The target was a thioesterase, with this sequence: MRWGDMDAYGHINNVQIVRMLEEARIAAFGPPRGAGLPGVEPPAALFNDVAEGTMTLVVEHKVRYVRTLDYRNIPAVVEIWVGAIKGASFDLHYVIKDPVTREDCVKATTHLAFVAEATGRVLRLTPEQKEKLEKYQA

The starting design was a 67-residue minibinder: GPFDENGNLLIIRRVRDEHGVPENAVLVIRLVKSDGKKFKIVITFVKSDDPADIQAAVELQRRIAAQ

The two are predicted to dock like this:
Amino acid sequence: MRWGDMDAYGHINNVQIVRMLEEARIAAFGPPRGAGLPGVEPPAALFNDVAEGTMTLVVEHKVRYVRTLDYRNIPAVVEIWVGAIKGASFDLHYVIKDPVTREDCVKATTHLAFVAEATGRVLRLTPEQKEKLEKYQA
Amino acid sequence: GPFDENGNLLIIRRVRDEHGVPENAVLVIRLVKSDGKKFKIVITFVKSDDPADIQAAVELQRRIAAQ
């Protein structure tokens, strides 16, 4: 799948929307373990700062299209923050805004958990992980 | 370094398909410093690897991020 693909009306397609969510998540909270770029430190290191043998599980995406996001050869603006924090999972919230009108175009939520690679068991969030998430909870 | 003059993280990388094959496109990502609980990330897909096109996109993105 290529970046910049549009539907017949010049709108960014759904696959590109989900890729924008992933890129925002990685930029703010770090890439999954083993996928990091040398010398680049995320401001809120979470996914790249997990114990050995931990995998990140994307449990669910919810995506609501509020307004059409027109492709105008200009940047998309993504806001990302933390929602609900539970014992073994948490939510990230996103808004993708039109950079010209400043209106909300897409609202999304990703439900995430950490799992042990060896067993597939869902791991409880550590106090340190909760503290990092709580800084950005709205 | 990977930071712009305002301390925002700036990442520029070539887009690759699901098989790892480079595409004729560059992804420009700017993470604007948080002023609280939310991060603002500006994402530009540049369908060119011409340095002039990339630089124009970086400059436009800087202006959008400053708003």
């Amino acid at each position: 799948m290529r970046w910049g693909d549009m539907d017949a009306y010049g709108h960014i397609n759904n696959v590109q929307i989900v890729r924008m969510l992933e890129e925002a998540r990685i930029a703010a909270f770090g890439p999954p373990r083993g996928a990091g770029l040398p010398g680049v430190e995320p401001p809120a290191a979470l996914f790249n700062d997990v114990a050995e043998g931990t995998m990140t599980l994307v449990v669910e995406h919810k995506v609501r299209y509020v307004r059409t996001l027109d492709y105008r050869n200009i940047p998309a603006v993504v806001e990302i923050w933390v929602g609900a924090i539970k014992g073994a999972s948490f939510d990230l919230h996103y808004v993708i805004k039109d950079p010209v009108t400043r209106e909300d175009c897409v609202k999304a939520t990703t439900h995430l958990a950490f799992v042990a690679e060896a067993t597939g068991r869902v791991l409880r969030l550590t106090p340190e992980q909760k503290e990092k998430l709580e800084k950005y909870q709205a | 370094g990977p930071f712009d003059e305002n301390g925002n993280l700036l990442i520029i990388r070539r887009v690759r398909d699901e098989h790892g094959v480079p595409e004729n496109a560059v992804l420009v990502i700017r993470l604007v410093k948080s002023d609280g609980k939310k991060f603002k990330i500006v994402i530009t897909f540049v369908k060119s690897d011409d340095p002039a096109d990339i630089q124009a996109a970086v400059e436009l993105q800087r202006r959008i991020a400053a708003q």

Nothing here was measured; every structure and every effect on binding is a prediction.

The first mutant carried L31P, S34D and K37R. Leu31, on the binder's second strand, lay against target Ala27, Ala28 and Pro43; in the following loop, Ser34 had no steady contact and Lys37 rested on target Tyr136. The mutant was predicted to bind more weakly than the start. Arg37 hydrogen-bonded to the target backbone at Glu134 and Gln137, but Pro31 only grazed Ala27. Proline lacks both leucine's reach and a backbone NH, so it may have cost packing and disturbed the strand.

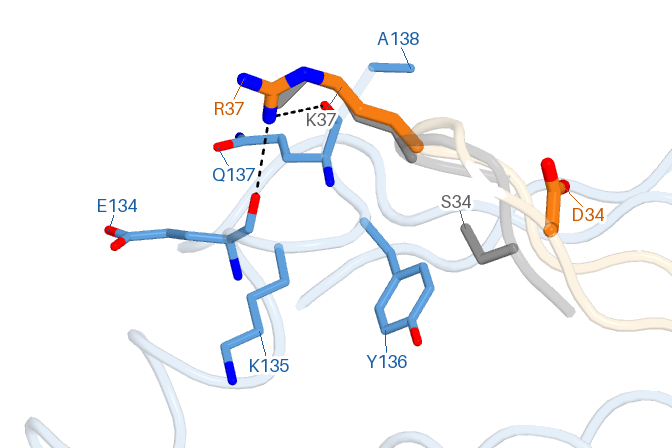
K37R and S34D with target Glu134 to Ala138; old side chains are gray, new ones orange and target residues blue. In every panel, a dashed line is a polar contact in that particular model; the text follows the consensus of the predictions, so the two can differ.

Q61K replaced a glutamine on the binder's helix that touched target Pro75. It was expected to reduce affinity sharply. The mutant could not be placed reliably on the target, so there were no contacts to interpret, though the added positive charge may have been unwelcome.

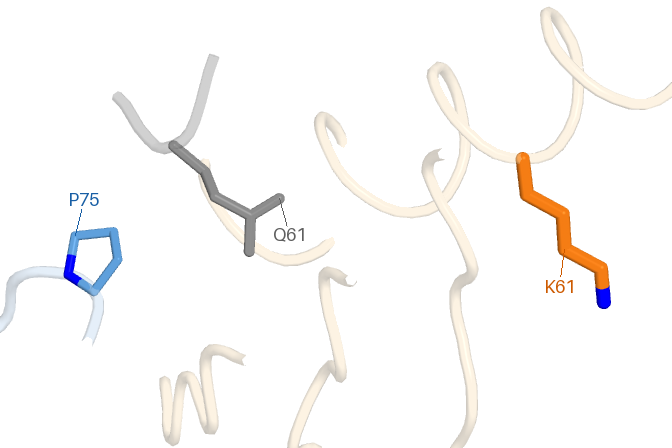
Q61K beside target Pro75, with the mutant laid onto the earlier design's pose.

F39L altered the binder's third strand, which paired with a target strand through backbone hydrogen bonds. Phe39 sat among target Ala28, Phe29, Pro43, Ala44, Ile80 and Tyr136. The prediction was tighter binding, and this mutant became the current lead. Leu39 kept Ala28, Tyr136 and the backbone bond to Ile80, while binder Ile41 gained target Ile80 and binder Phe45 gained target Arg19. Perhaps the smaller hydrophobic side chain let the rest of the strand settle more closely.

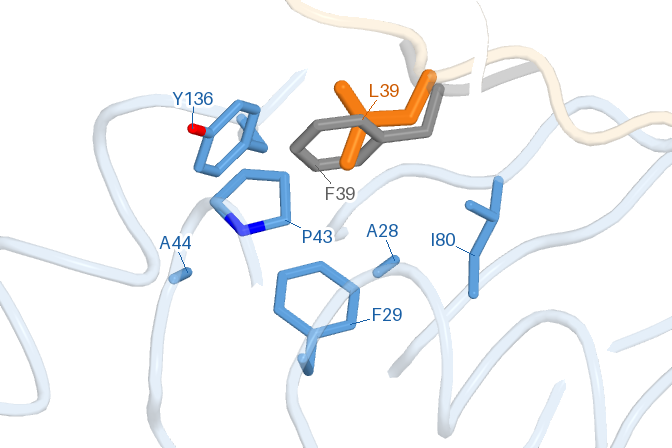
F39L among target Ala28, Phe29, Pro43, Ala44, Ile80 and Tyr136.

Next came E23D, I29V and K37L. The binder's Glu23 brushed target Trp3, Ile29 leaned on the target's own Glu23, and Lys37 met target Tyr136. Together the mutations were expected to reduce affinity relative to the current lead. Leu37 held on to Tyr136, but Asp23 had no steady partner and Val29 only skimmed target Glu23 and Ala27. Shortening those side chains plausibly loosened the fit, although neither change was tested alone.

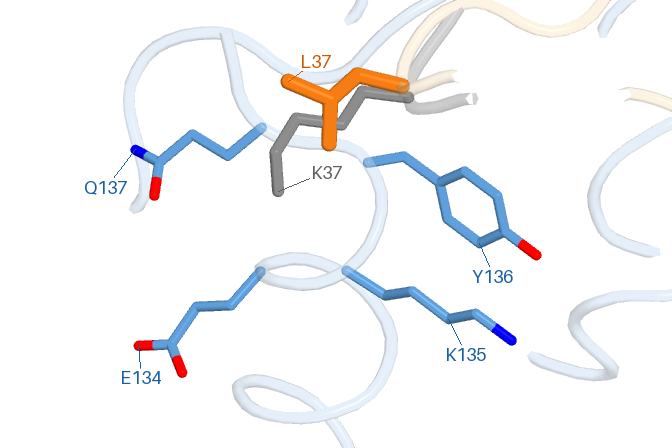
K37L with target Glu134, Lys135, Tyr136 and Gln137.

K37R was then tried by itself, replacing the lysine on target Tyr136. Predicted affinity was essentially unchanged, and the mutation was not kept. Arg37 lay along target Tyr136 and Gln137 and hydrogen-bonded to the backbone of Glu134 and Gln137. Such bonds may do little more than replace bonds to water.

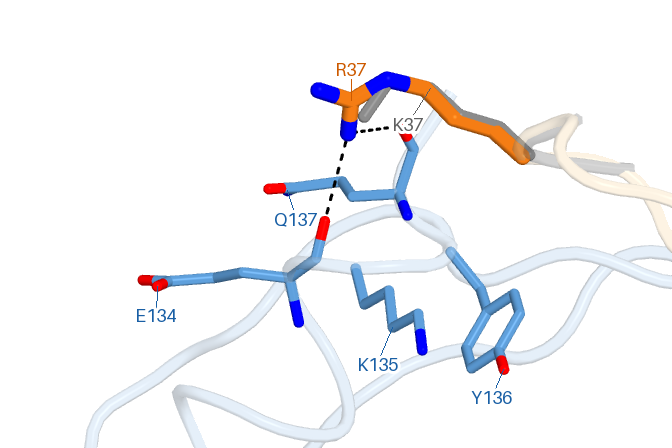
K37R beside target Glu134 to Gln137.

Another mutant combined I11L, L31R and K37R. Binder Ile11 lightly touched target Leu37 and Val40, while Leu31 rested on target Pro43 and Lys37 on target Tyr136. This combination was predicted to bind more weakly. Leu11 had no steady contact, Arg31 reached target Pro42 and the backbone of Ala27, and Arg37 repeated its hydrogen bonds. Since K37R alone had been neutral, the cost probably came from altered hydrophobic packing at position 11, position 31 or both.

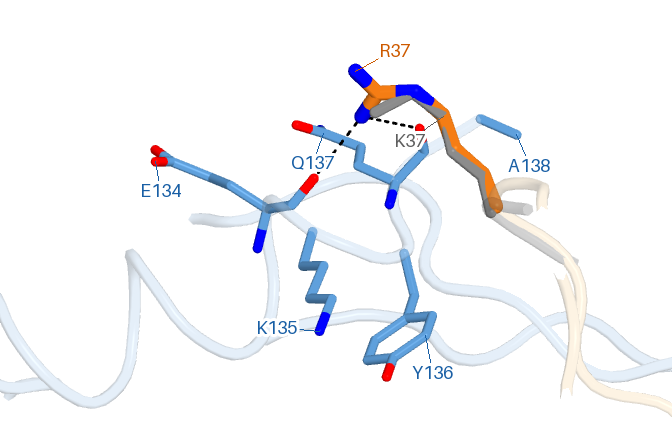
K37R with target Glu134 to Ala138.

G36P changed a binder loop glycine that just reached target Tyr136. Weaker binding was predicted. Pro36 brushed target Lys135 and Tyr136; further away, binder Leu31 gained target Ala27 and Phe45 lost target Arg19. The loop may need a backbone shape that glycine adopts more easily than proline.

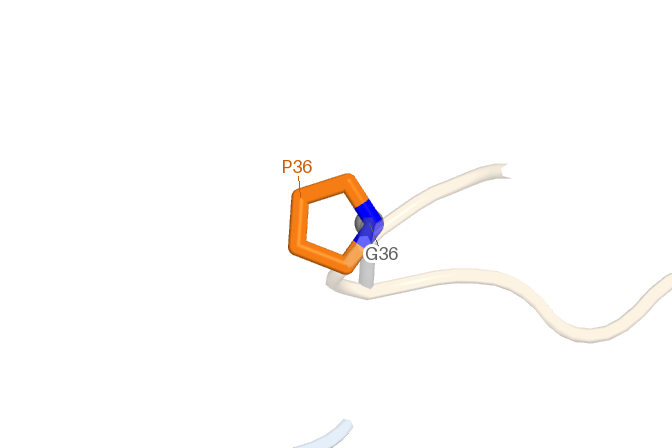
G36P, with no target residue close enough to be drawn.

I29V, L31Y and L39I were made together on the binder's sheet, where Ile29 met target Glu23, Leu31 met Pro43, and Leu39 met Ala28 and Tyr136. They were expected to reduce affinity greatly. Val29 left Glu23, Tyr31 stayed on Pro43, and Ile39 added target Phe29 and Ile80, while binder Ile41 lost its packing against Ile80. A new salt bridge from binder Lys38 to target Glu79 evidently did not compensate. The reshaped side chains may have seated the sheet less well, but no single mutation could be blamed.

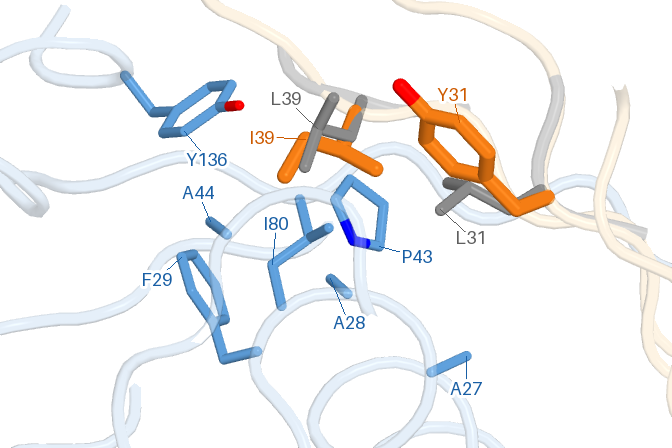
L39I and L31Y among target Ala27, Ala28, Phe29, Pro43, Ala44, Ile80 and Tyr136.

On its own, I11L changed the first-strand isoleucine that grazed target Leu37 and Val40. The mutant was predicted to bind more weakly. Leu11 made the same faint contacts, and binder Phe45 came off target Arg19. The local contacts did not explain the result, though isoleucine's greater preference for strands might.

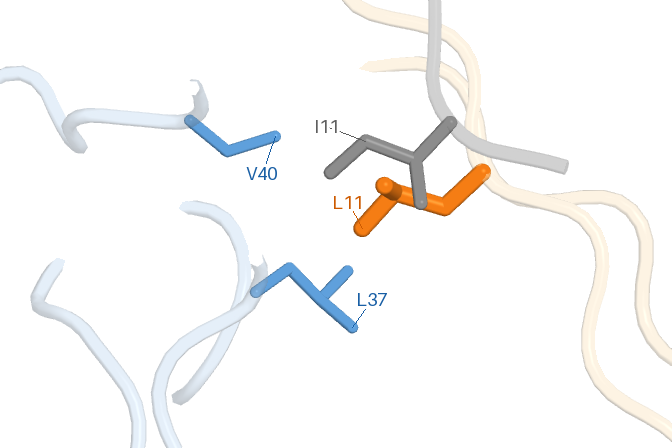
I11L near target Leu37 and Val40.

K37I, T44S and Q61N followed. Lys37 had rested on target Tyr136, while Thr44 brushed target Pro75 and Gln61 lay firmly against it. This set was expected to enhance affinity, and it joined F39L in the current lead. Ile37 spread across target Tyr136, Gln137 and Ala138, whereas Ser44 and Asn61 touched Pro75 only lightly. Hydrophobic packing against the target's C-terminal residues seemed a reasonable explanation, but the three contributions were never separated.

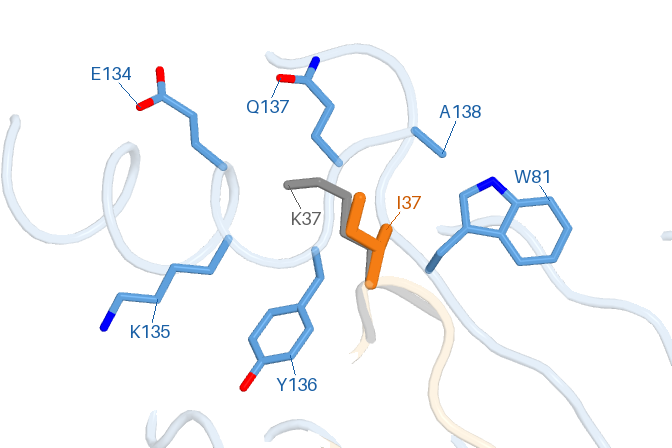
K37I with target Trp81 and Glu134 to Ala138.

N8Q lengthened a binder loop residue that had no steady contact with the target. Against the new lead, it was expected to reduce affinity. Gln8 found no partner either. Binder Phe3 picked up target Pro43 and binder Lys40 moved away from target Arg102, neither of which accounted for the loss.

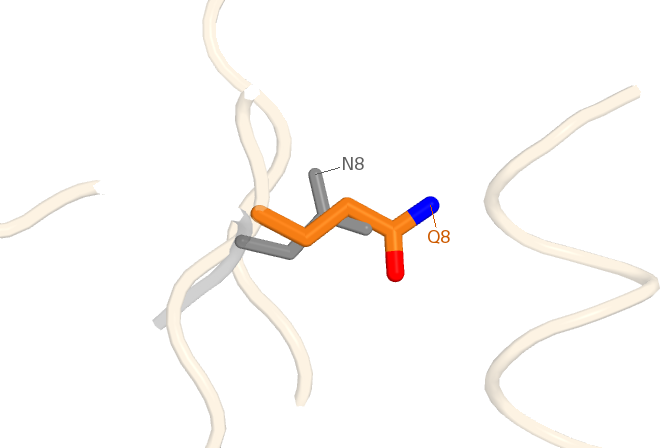
N8Q, with no target residue near enough to show.

D35N removed a charge from a binder loop position without a regular target partner. It made no appreciable difference to predicted binding, and the current lead stood. Asn35 also stayed clear of the target, suggesting that this charge mattered little. Elsewhere, binder Glu23 gained a hydrogen bond to target Met1, perhaps offset by binder Arg13 approaching the like-charged target Arg19.

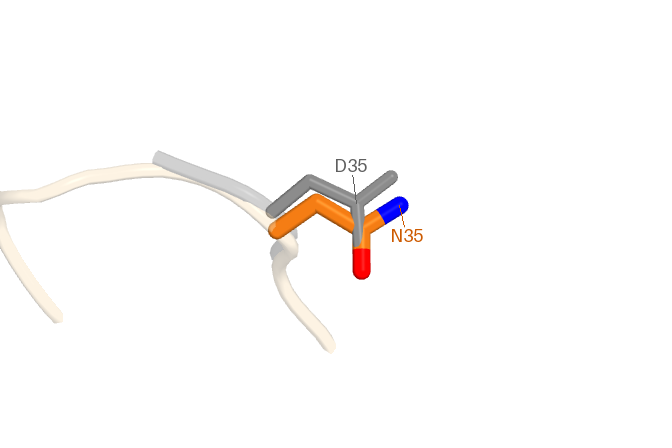
D35N, with no target residue within drawing range.

The next mutant bore N8Q, V32A and P51E, all at binder positions lacking steady target contacts. It was predicted to bind more weakly. The new side chains stayed off the target too, but binder Leu9 shifted from target Val40 to Pro43, joined there by binder Pro2 and Phe3, and Ile29 lost target Glu23. The effect was presumably indirect, and N8Q alone could have been enough.

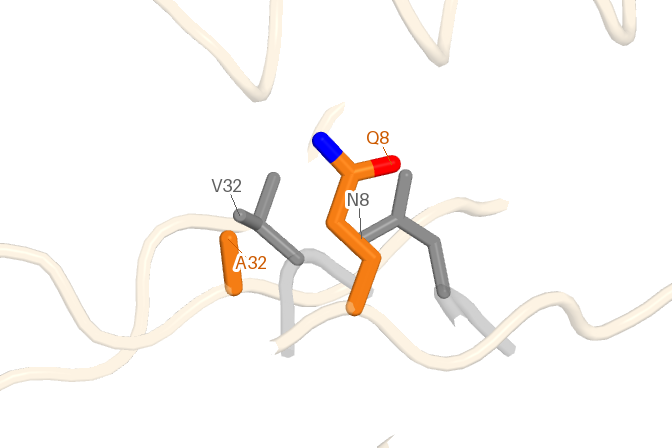
N8Q and V32A, with no target residue close enough to appear.

I41V, I43T and Q67I involved the binder's third strand and C-terminus. Ile41 nestled against target Ala24, Ala27 and Ile80, Ile43 covered target Met20, and Gln67 hydrogen-bonded to target Arg102. Much weaker binding was predicted. The strand's backbone bonds survived, but Val41 retained packing only with Ala24, Thr43 lost Met20, and Ile67 lay against Arg102 without the hydrogen bond. Strand pairing apparently needed hydrophobic bulk beside it, though the change at position 67 may have shared the blame.

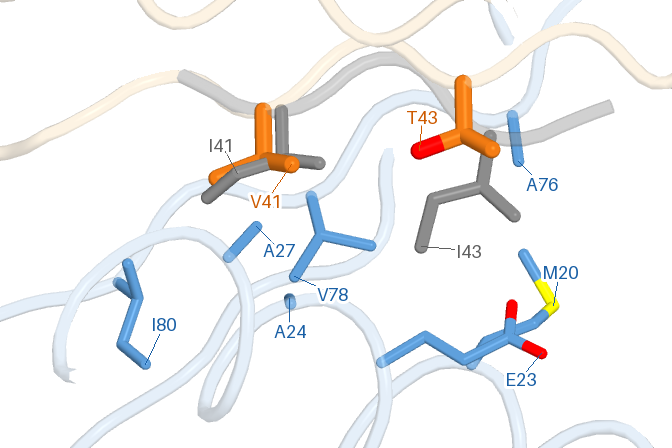
I41V and I43T with target Met20, Glu23, Ala24, Ala27, Ala76, Val78 and Ile80.

K38M, V42W and F45E came next. Lys38 lay on target Trp81, Val42 on target Pro75, and Phe45 on target Gln16 and Arg19. The trio was expected to reduce affinity severely. Yet Met38 added target Glu79, Trp42 added target Val77, and Glu45 formed a salt bridge with Arg19. That bridge may have been a poor exchange for aromatic packing, or the tryptophan may have crowded its neighbors, since binder Lys40 lost Val77.

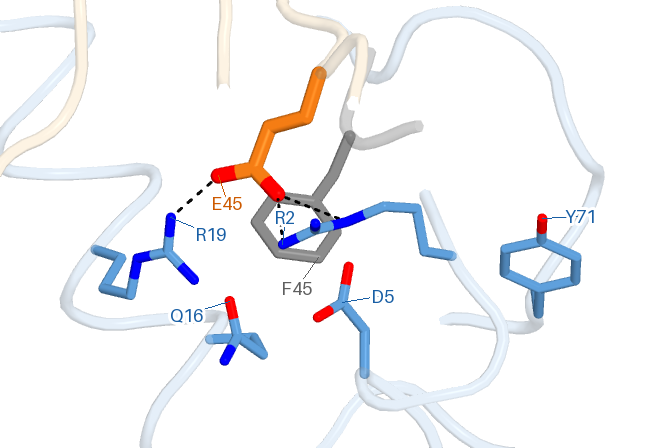
F45E among target Arg2, Asp5, Gln16, Arg19 and Tyr71.

A56R replaced an alanine on the binder's helix that made no lasting target contact. Predicted affinity stayed about level, so the alanine was retained. Arg56 did not engage the target either and was probably accommodated in solvent.

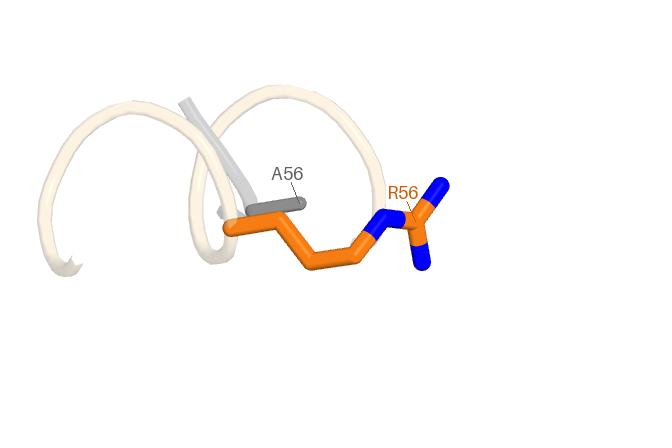
A56R, with no target residue near enough to be drawn.

V21N put a polar side chain at a binder loop position with no steady target partner. The mutant was predicted to bind about as tightly as the current lead and was not adopted. Asn21 remained unengaged, and the accompanying shifts, including binder Leu9 moving from target Val40 to Pro43, seemed to have little net effect.

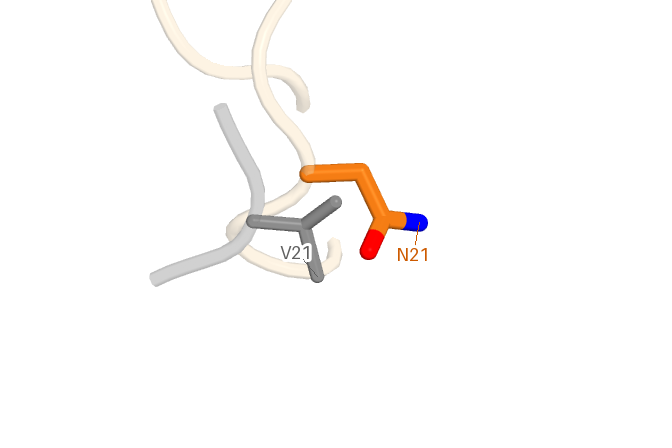
V21N, with no target residue close enough to show.

K38Y exchanged the binder lysine lying on target Trp81 for an aromatic residue. The mutation was expected to reduce affinity. Tyr38 still met Trp81 and binder Phe45 gained target Tyr71, but Ile11 lost target Leu37 and Ile41 lost target Ala27. A flexible, positively charged side chain may suit the tryptophan ring and nearby target Glu79 better.

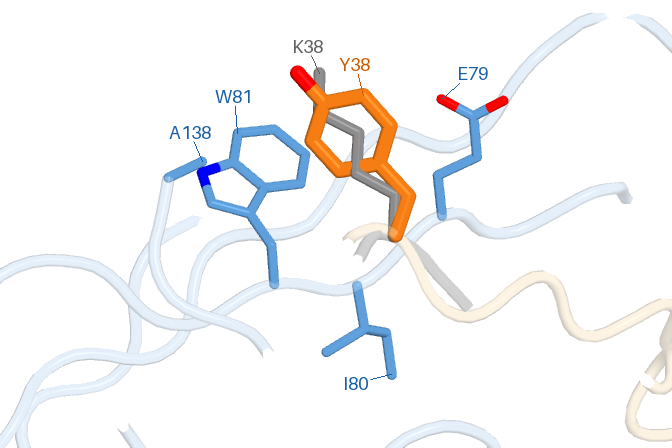
K38Y with target Glu79, Ile80, Trp81 and Ala138.

The best design overall carried F39L, K37I, T44S and Q61N. Its interface was modelled with confidence, and it was predicted to bind far more tightly than the start.

Its sequence was: GPFDENGNLLIIRRVRDEHGVPENAVLVIRLVKSDGIKLKIVISFVKSDDPADIQAAVELNRRIAAQ

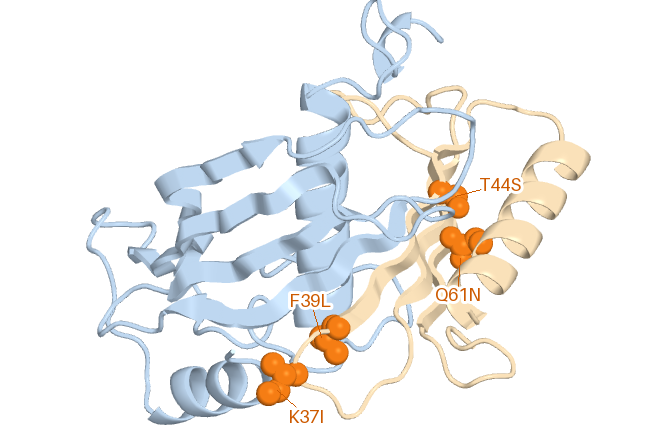
The final complex, with the target pale blue, the binder pale orange and side chains that differ from the start as orange spheres.

The predictions favored a binder whose third strand paired with the target's, through backbone bonds from positions 39, 41 and 43 to target Ile80, Val78 and Ala76. Hydrophobic side chains of suitable size supported that pairing: leucine rather than phenylalanine at 39 and, judging from combined mutations, isoleucine at 41 and 43, valine at 42 and phenylalanine at 45. Around this core, the preferred binder placed Ile37 on the target's C-terminal residues, Lys38 on target Trp81, Ile11 on target Leu37 and Leu31 on target Pro43, with Ile29 and a salt-bridging Arg13 at target Glu23.

The predictions disfavored lysine at binder position 61 strongly, and also proline at 36, tyrosine at 38, leucine at 11 and glutamine at 8. Combinations that trimmed the sheet's hydrophobic contact residues, or made them polar or charged, were likewise expected to reduce affinity, even when they added a hydrogen bond or salt bridge.